The starting design was a 74-residue minibinder directed at a PPOX class F420-dependent oxidoreductase from unclassified Acidobacteriota. All structures and effects on binding described here are computed estimates, presumably reasonable but never measured.

Target: MAVKIPQALKKILEDKAYGHVVTFNPAGRPELTMVWMDVDGDELLFNTAEGRRKPDNIRRNPRVIVSVQDRNNPQTYAVFHGKARVTDAGADAHIDKLAKRFLGVEKYPYRQPNEKRVIVRIGVERISGYGWS

Starting design: MSERALAEFKELVREAAEEHGFDPERVTVRQDDDGDVEIEFAGDFDERVDVIPVLARALDEAARRFPEEFAGFQ

Computed backbone of the complex, before any changes:
């Protein structure tokens, strides 16, 4: 059942947060990678492209775990458990929004030819961690 | 990822594992065909839930040291 994201965590997420996302590969083993994390209401989200491991893993198994650290106090962290879905609406604008936030540039400079951007949205079911409540 | 950045990231992961008392041989730092890096865990993940924030610190430090490399993986 989806839960609300507390305002203290929204502040952490909006302050250039790196998300550490766990997805599960075909063998069922966890894979941990880093993304530019975003939040929209009570959903977490990040941007990636088709043909990468994360969207393929998520379509097979929608379970995800996301860890974020407070960039101003690294001992403060949150762990989000939830289910992800992949969508493409607005994905090109979203990666440019993230590039502006994290790099200070208007457009994401590392696009590959003919890549298709997608957004992964995560409905949060449980939150744990230390120092944020 | 550059050879130097990958080597520093592997060392950060090994140090984090040892510092927090889990066997560094049970995690693998991998680079896929697109050059993206990941940490893969051996065994049942449910037994290692507390390891995520520990290894996340290693990822954050690596991304701070090599921000453009990690930006290229988005």
């Amino acid at each position: 059942m989806a839960v609300k994201i507390p305002q203290a965590l929204k502040k952490i997420l909006e302050d250039k947060a790196y998300g550490h996302v766990v997805t599960f590969n075909p063998a069922g083993r966890p894979e941990l990678t880093m993304v530019w994390m975003d939040v929209d209401g009570d959903e977490l989200l990040f941007n990636t492209a088709e043909g990468r491991r994360k969207p393929d893993n998520i379509r097979r198994n929608p379970r995800v775990i996301v860890s974020v650290q407070d960039r101003n106090n690294p001992q403060t962290y949150a762990v989000f458990h939830g289910k992800a879905r992949v969508t493409d609406a607005g994905a090109d604008a979203h990666i440019d929004k993230l590039a502006k936030r994290f790099l200070g540039v208007e457009k994401y400079p590392y696009r590959q030819p003919n890549e298709k951007r997608v957004i992964v949205r995560i409905g949060v079911e449980r939150i744990s961690g230390y120092g944020w409540s | 990822m550059s050879e130097r950045a990958l080597a520093e990231f592997k060392e950060l992961v090994r140090e984090a594992a040892e510092e927090h008392g889990f066997d560094p041989e049970r995690v693998t730092v991998r680079q896929d065909d697109d050059g993206d890096v990941e940490i893969e865990f051996a065994g049942d993940f449910d037994e290692r839930v507390d390891v995520i924030p520990v290894l996340a610190r290693a990822l954050d430090e690596a991304a701070r040291r090599f921000p453009e490399e990690f930006a290229g993986f988005q």

The binder's second strand paired with a target strand, Ile39 and Phe41 forming backbone hydrogen bonds to the target's Leu32 and Pro30. Its second helix lay across the target's sheet, over Tyr18, His20, Val22 and Tyr77. Its third helix and C-terminus reached the target's Met34, Trp36 and Tyr108.

## Mutant 1: Q74L

The binder's terminal Gln74 rested against the target's Val35, Trp36 and Tyr108 and hydrogen-bonded to the Trp36 backbone, while its own backbone bonded to Arg52, Tyr108 and Arg117. Leucine was predicted to be strongly deleterious. Only the packing on Trp36 survived, suggesting that the amide, which leucine lacks, held the whole terminus in place.

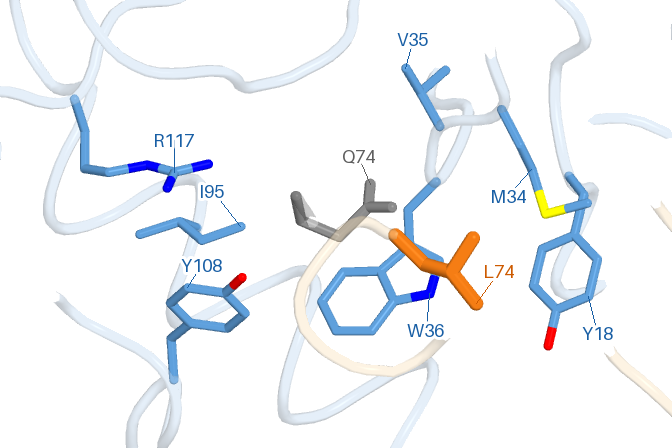
Q74L near the target's Val35, Trp36 and Tyr108, with the old side chain gray, the new one orange and target residues blue. In every panel, a dashed line is a polar contact in that particular model; the description keeps to bonds found in a majority of the models.

## Mutant 2: F70Q+Q74R

This mutant replaced Gln74 together with Phe70, which touched the target's Met34. It underperformed badly in silico. Neither new residue could be placed with confidence. Arginine may be unwelcome near the target's Arg52 and Arg117, but the two mutations cannot be separated.

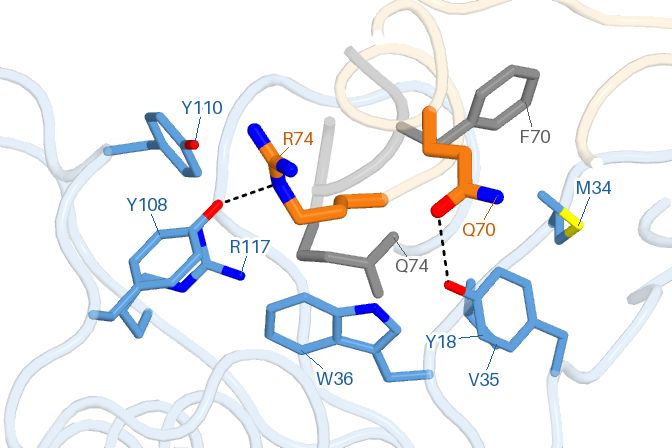
F70Q+Q74R near the target's Met34, Trp36 and Tyr108.

## Mutant 3: E38L

The binder's Glu38 formed a salt bridge with the target's Arg53 but also pressed against the like-charged Glu31. Leucine was predicted to boost binding, and E38L was carried forward. Leu38 still packed on Glu31, and the second helix gained contacts with the target's Met34, Gln69 and Val79. Relief of repulsion probably outweighed the lost salt bridge.

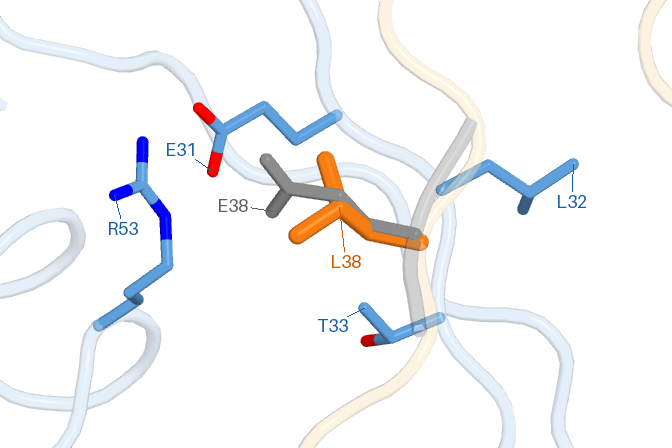
E38L beside the target's Glu31 and Arg53.

## Mutant 4: P67A+F73I

In the third helix, Pro67 only grazed the target's Tyr18, and Phe73 made light contact with its Arg52 and Tyr108. The pair of mutations was predicted to be neutral and was not kept. The replacements were equally peripheral, so these side chains probably contributed little.

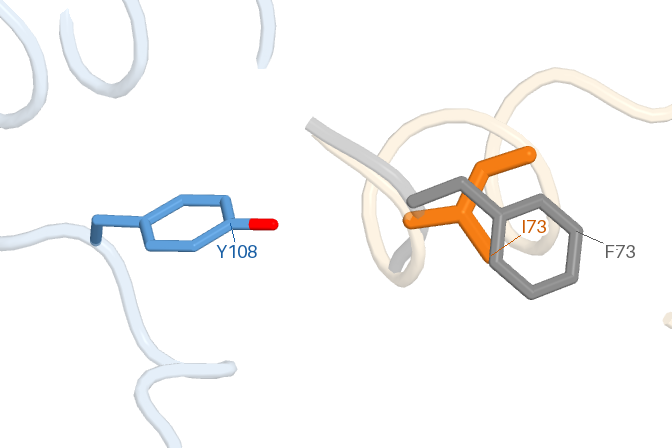
F73I near the target's Tyr108.

## Mutant 5: V37I+E40D

The binder's Val37 brushed the target's Leu32 and Thr33, while Glu40 hydrogen-bonded to the target's Asn25 and lay near its Glu31. The result was a much poorer predicted binder. Ile37 remained marginal, and the shorter Asp40 no longer reached Asn25. Either mutation might have disturbed the strand, but the contacts do not explain so large a drop.

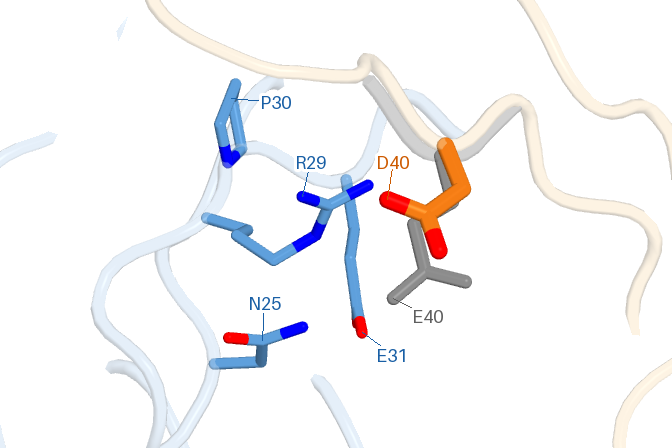
E40D among the target's Asn25, Arg29, Pro30 and Glu31.

## Mutant 6: L38V+D60L

Leu38 packed on the target's Glu31, and Asp60 hydrogen-bonded to the target's His20 while touching its Gln69. Together, the mutations were predicted to diminish binding sharply. Val38 kept Glu31 and added Thr33, whereas Leu60 touched only the target's Tyr18. The missing histidine bond was a plausible cause, though this mutant did not isolate it.

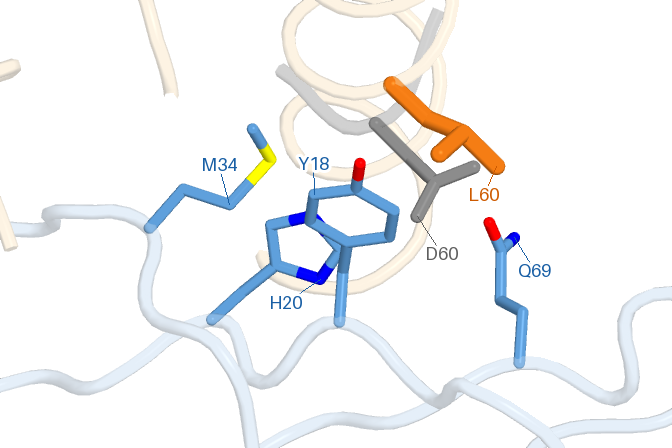
D60L near the target's Tyr18, His20 and Gln69.

## Mutant 7: E40S

Here Glu40, the partner of the target's Asn25, was changed alone. Serine was predicted to be deleterious. It scarcely reached the target, and the neighboring Phe41 lost its backbone bond to the target's Pro30. Shortening this side chain may have loosened the strand pairing enough to outweigh removing a negative charge near the target's Glu31.

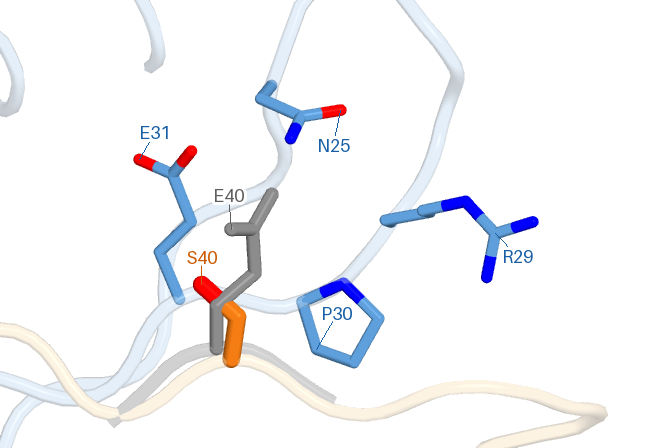
E40S near the target's Asn25, Pro30 and Glu31.

## Mutant 8: L38K+A56G

Leu38 lay against the target's Glu31, and Ala56 against its His20. The double mutant outperformed the best design so far in silico, and both mutations were retained. Lys38 formed a salt bridge with Glu31, despite the target's nearby Arg53, and Gly56 made a backbone hydrogen bond to His20. Charge pairing, a closer helix, or both may have helped. Glu40 lost its bond to the target's Asn25, so that bond was apparently dispensable.

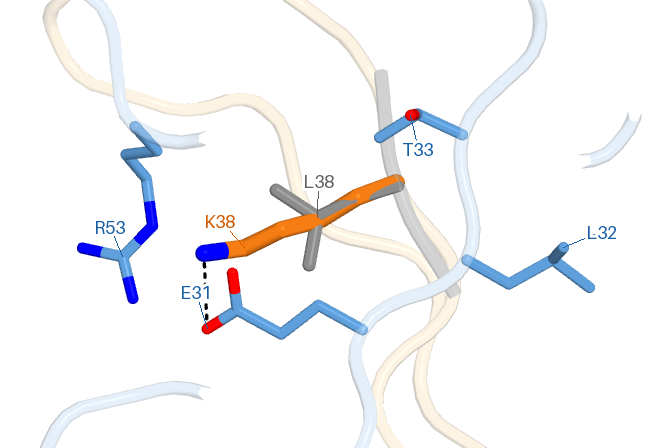
L38K beside the target's Glu31 and Arg53.

## Mutant 9: I39T+F70I

Ile39 met the target's Leu32 through both backbone and side chain, and Phe70 packed on the target's Met34. This mutant was a poorer predicted binder. Thr39 kept only the backbone bond, the binder's Leu55 also left Leu32, and Ile70 shifted to the target's Tyr18. Thinner hydrophobic cover on Leu32 may have contributed, as may the change at position 70.

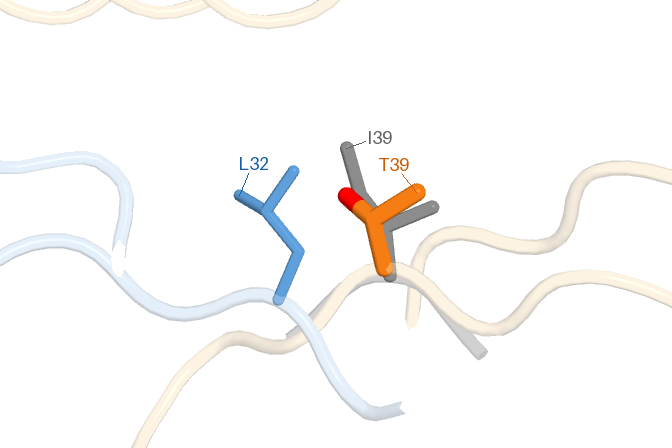
I39T beside the target's Leu32.

## Mutant 10: D60R

Asp60, which touched the target's Tyr18 and hydrogen-bonded to its His20, was replaced by arginine. Predicted binding was greatly diminished. Like leucine before it, Arg60 contacted only Tyr18. This single mutation suggested that His20 needs a short hydrogen-bond acceptor opposite it, a role neither replacement could fill.

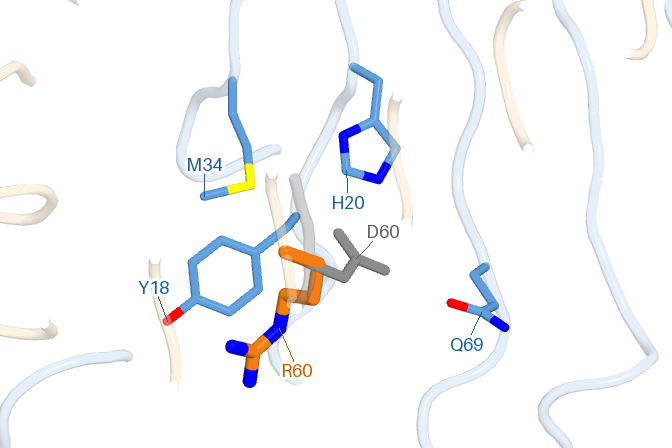
D60R near the target's Tyr18 and His20.

## Mutant 11: P53A+F70Y

The binder's Pro53 sat on the target's Tyr77 and Val79, and Phe70 on its Met34. The combination underperformed in silico. Tyr70 preserved the methionine contact, but Ala53 reached only Tyr77. The smaller side chain may have underfilled this patch, although a cost from the tyrosine hydroxyl could not be excluded.

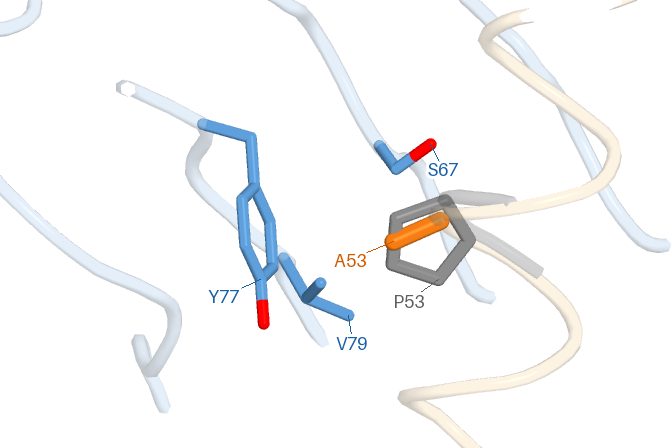
P53A beside the target's Tyr77 and Val79.

## Mutant 12: D36E+F41I

The binder's Asp36 formed a salt bridge with the target's Lys54, while Phe41 packed on the target's Pro30 and Leu32. These mutations were predicted to be beneficial, and both were carried forward. Glu36 kept the salt bridge and also touched the target's Thr33. Ile41 retained just its backbone bond to Pro30, but the binder's Phe45 gained the target's Phe24 and Ile65, and Asp46 paired with the target's Arg63. The smaller residue 41 may have let the second helix settle, though the longer acid could share the credit.

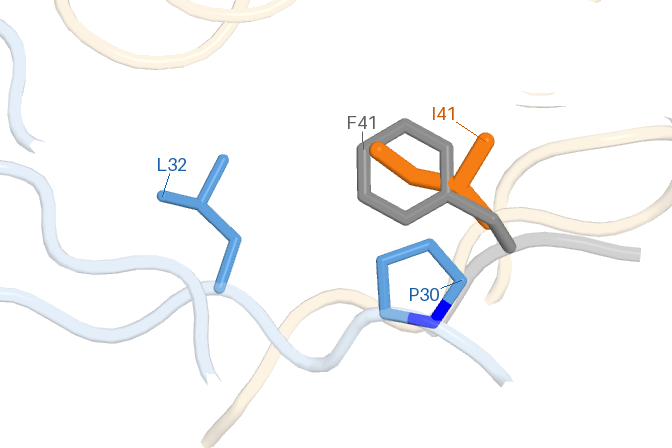
F41I beside the target's Pro30 and Leu32.

## Mutant 13: P53H+E68W

Pro53 spanned the target's Tyr77 and Val79, whereas Glu68 only skimmed its Tyr110. The mutations were predicted to diminish binding. Trp68 gained packing on the target's Leu103 and Tyr110, but His53 lost Val79, and Asp46 lost its salt bridge. Since alanine had also missed Val79, proline's compact ring may fit best, although neither replacement was tested alone.

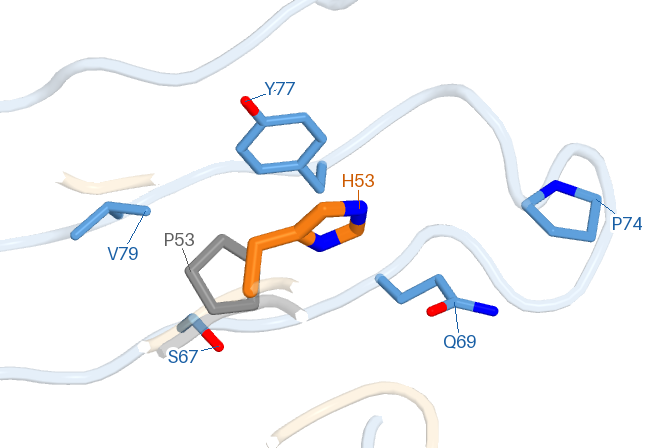
P53H near the target's Tyr77 and Val79.

## Mutant 14: A63H

The binder's Ala63 packed against the target's Tyr18. Histidine in its place gave a poorer predicted binder. His63 moved onto the target's Met34, which Phe70 no longer touched, and the binder's Ala71 lost the target's Trp36 and Leu103. The ring probably crowded the third helix out of position.

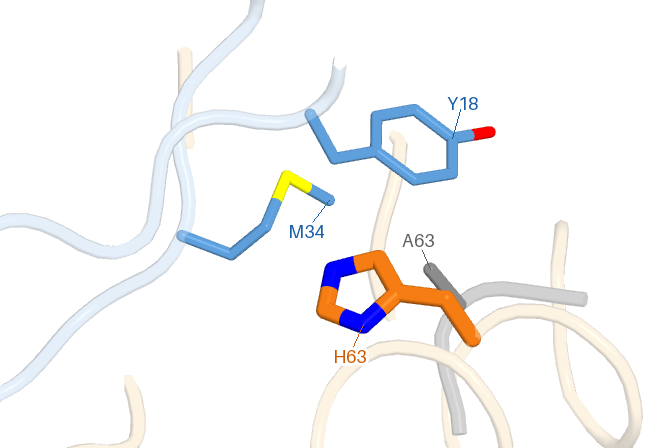
A63H near the target's Tyr18 and Met34.

## Mutant 15: V49D+A63H

The same substitution of Ala63 was combined with one at Val49, which hardly touched the target's Ile65. This pair also underperformed the best design so far in silico. Asp49 gained hydrogen bonds to the target's His81 and Ser128 and a salt bridge with its Arg126, and His63 bonded to the target's Tyr18. Yet Ala71 lost the same contacts as before, so the new bonds apparently could not offset the crowding.

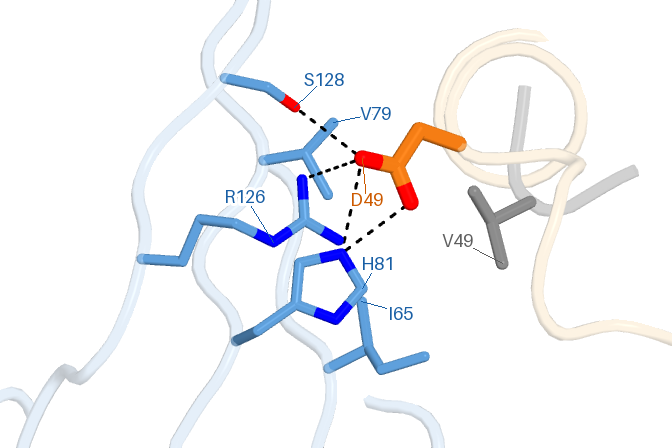
V49D near the target's His81, Arg126 and Ser128.

## Mutant 16: D33E

Asp33, in a binder loop, had no stable contact with the target. Glutamate left predicted binding essentially unchanged and was not adopted. It found no partner either, as might be expected of a conservative change outside the interface.

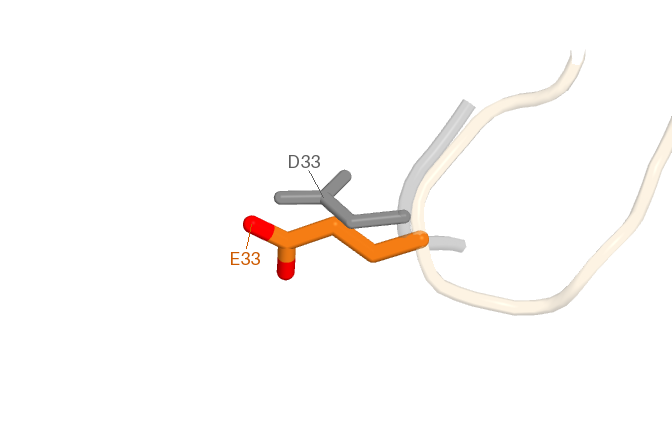
D33E, with no target residue close enough to be drawn.

## Mutant 17: I41P+G56A

Ile41 and Gly56 made backbone hydrogen bonds to the target's Pro30 and His20, respectively. Changing both was predicted to be deleterious. Pro41 and Ala56 packed on those same residues without the bonds, and Phe45 lost the target's Phe24. Proline has no backbone NH and suits strands poorly, so it probably weakened the pairing, but the share due to alanine remained unknown.

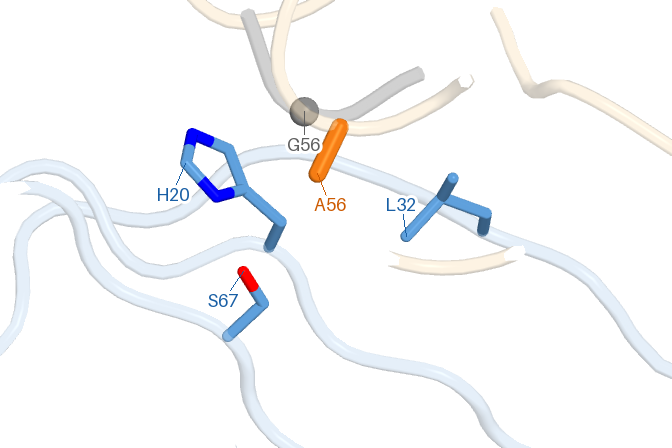
G56A near the target's His20 and Leu32.

## What the target favors

The best design overall was mutant 12, which differed from the start by D36E+E38K+F41I+A56G. It was a much better predicted binder than the starting design, with a confidently modelled interface.

Final design: MSERALAEFKELVREAAEEHGFDPERVTVRQDDDGEVKIEIAGDFDERVDVIPVLGRALDEAARRFPEEFAGFQ

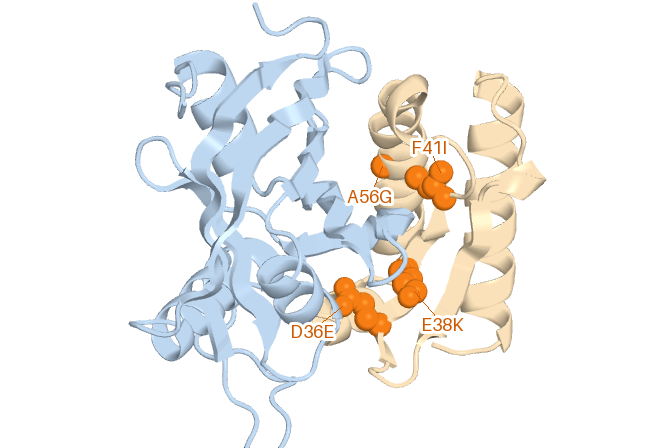
The final complex, with the target pale blue, the binder pale orange and side chains that differ from the start shown as orange spheres.

The predictions favored two polar anchors: Asp60 opposite the target's His20, and Gln74 bonding to the target's backbone around Trp36. They also favored intact strand pairing through binder positions 39 and 41, with leucine or lysine rather than glutamate at 38, facing the target's Glu31. Glutamate fared better than shorter residues at 40, and an acid at 36 paired with the target's Lys54.

Hydrophobic support came from Ile39 on the target's Leu32, Phe45 around its Val22 and Phe24, Pro53 on its Tyr77 and Val79, and Phe70 on its Met34, though none was tested singly. Small residues suited position 63 and, less certainly, 56. The predictions argued against replacing either anchor, adding bulk at 63 or putting proline in the paired strand, and new peripheral contacts did not compensate when established ones were lost.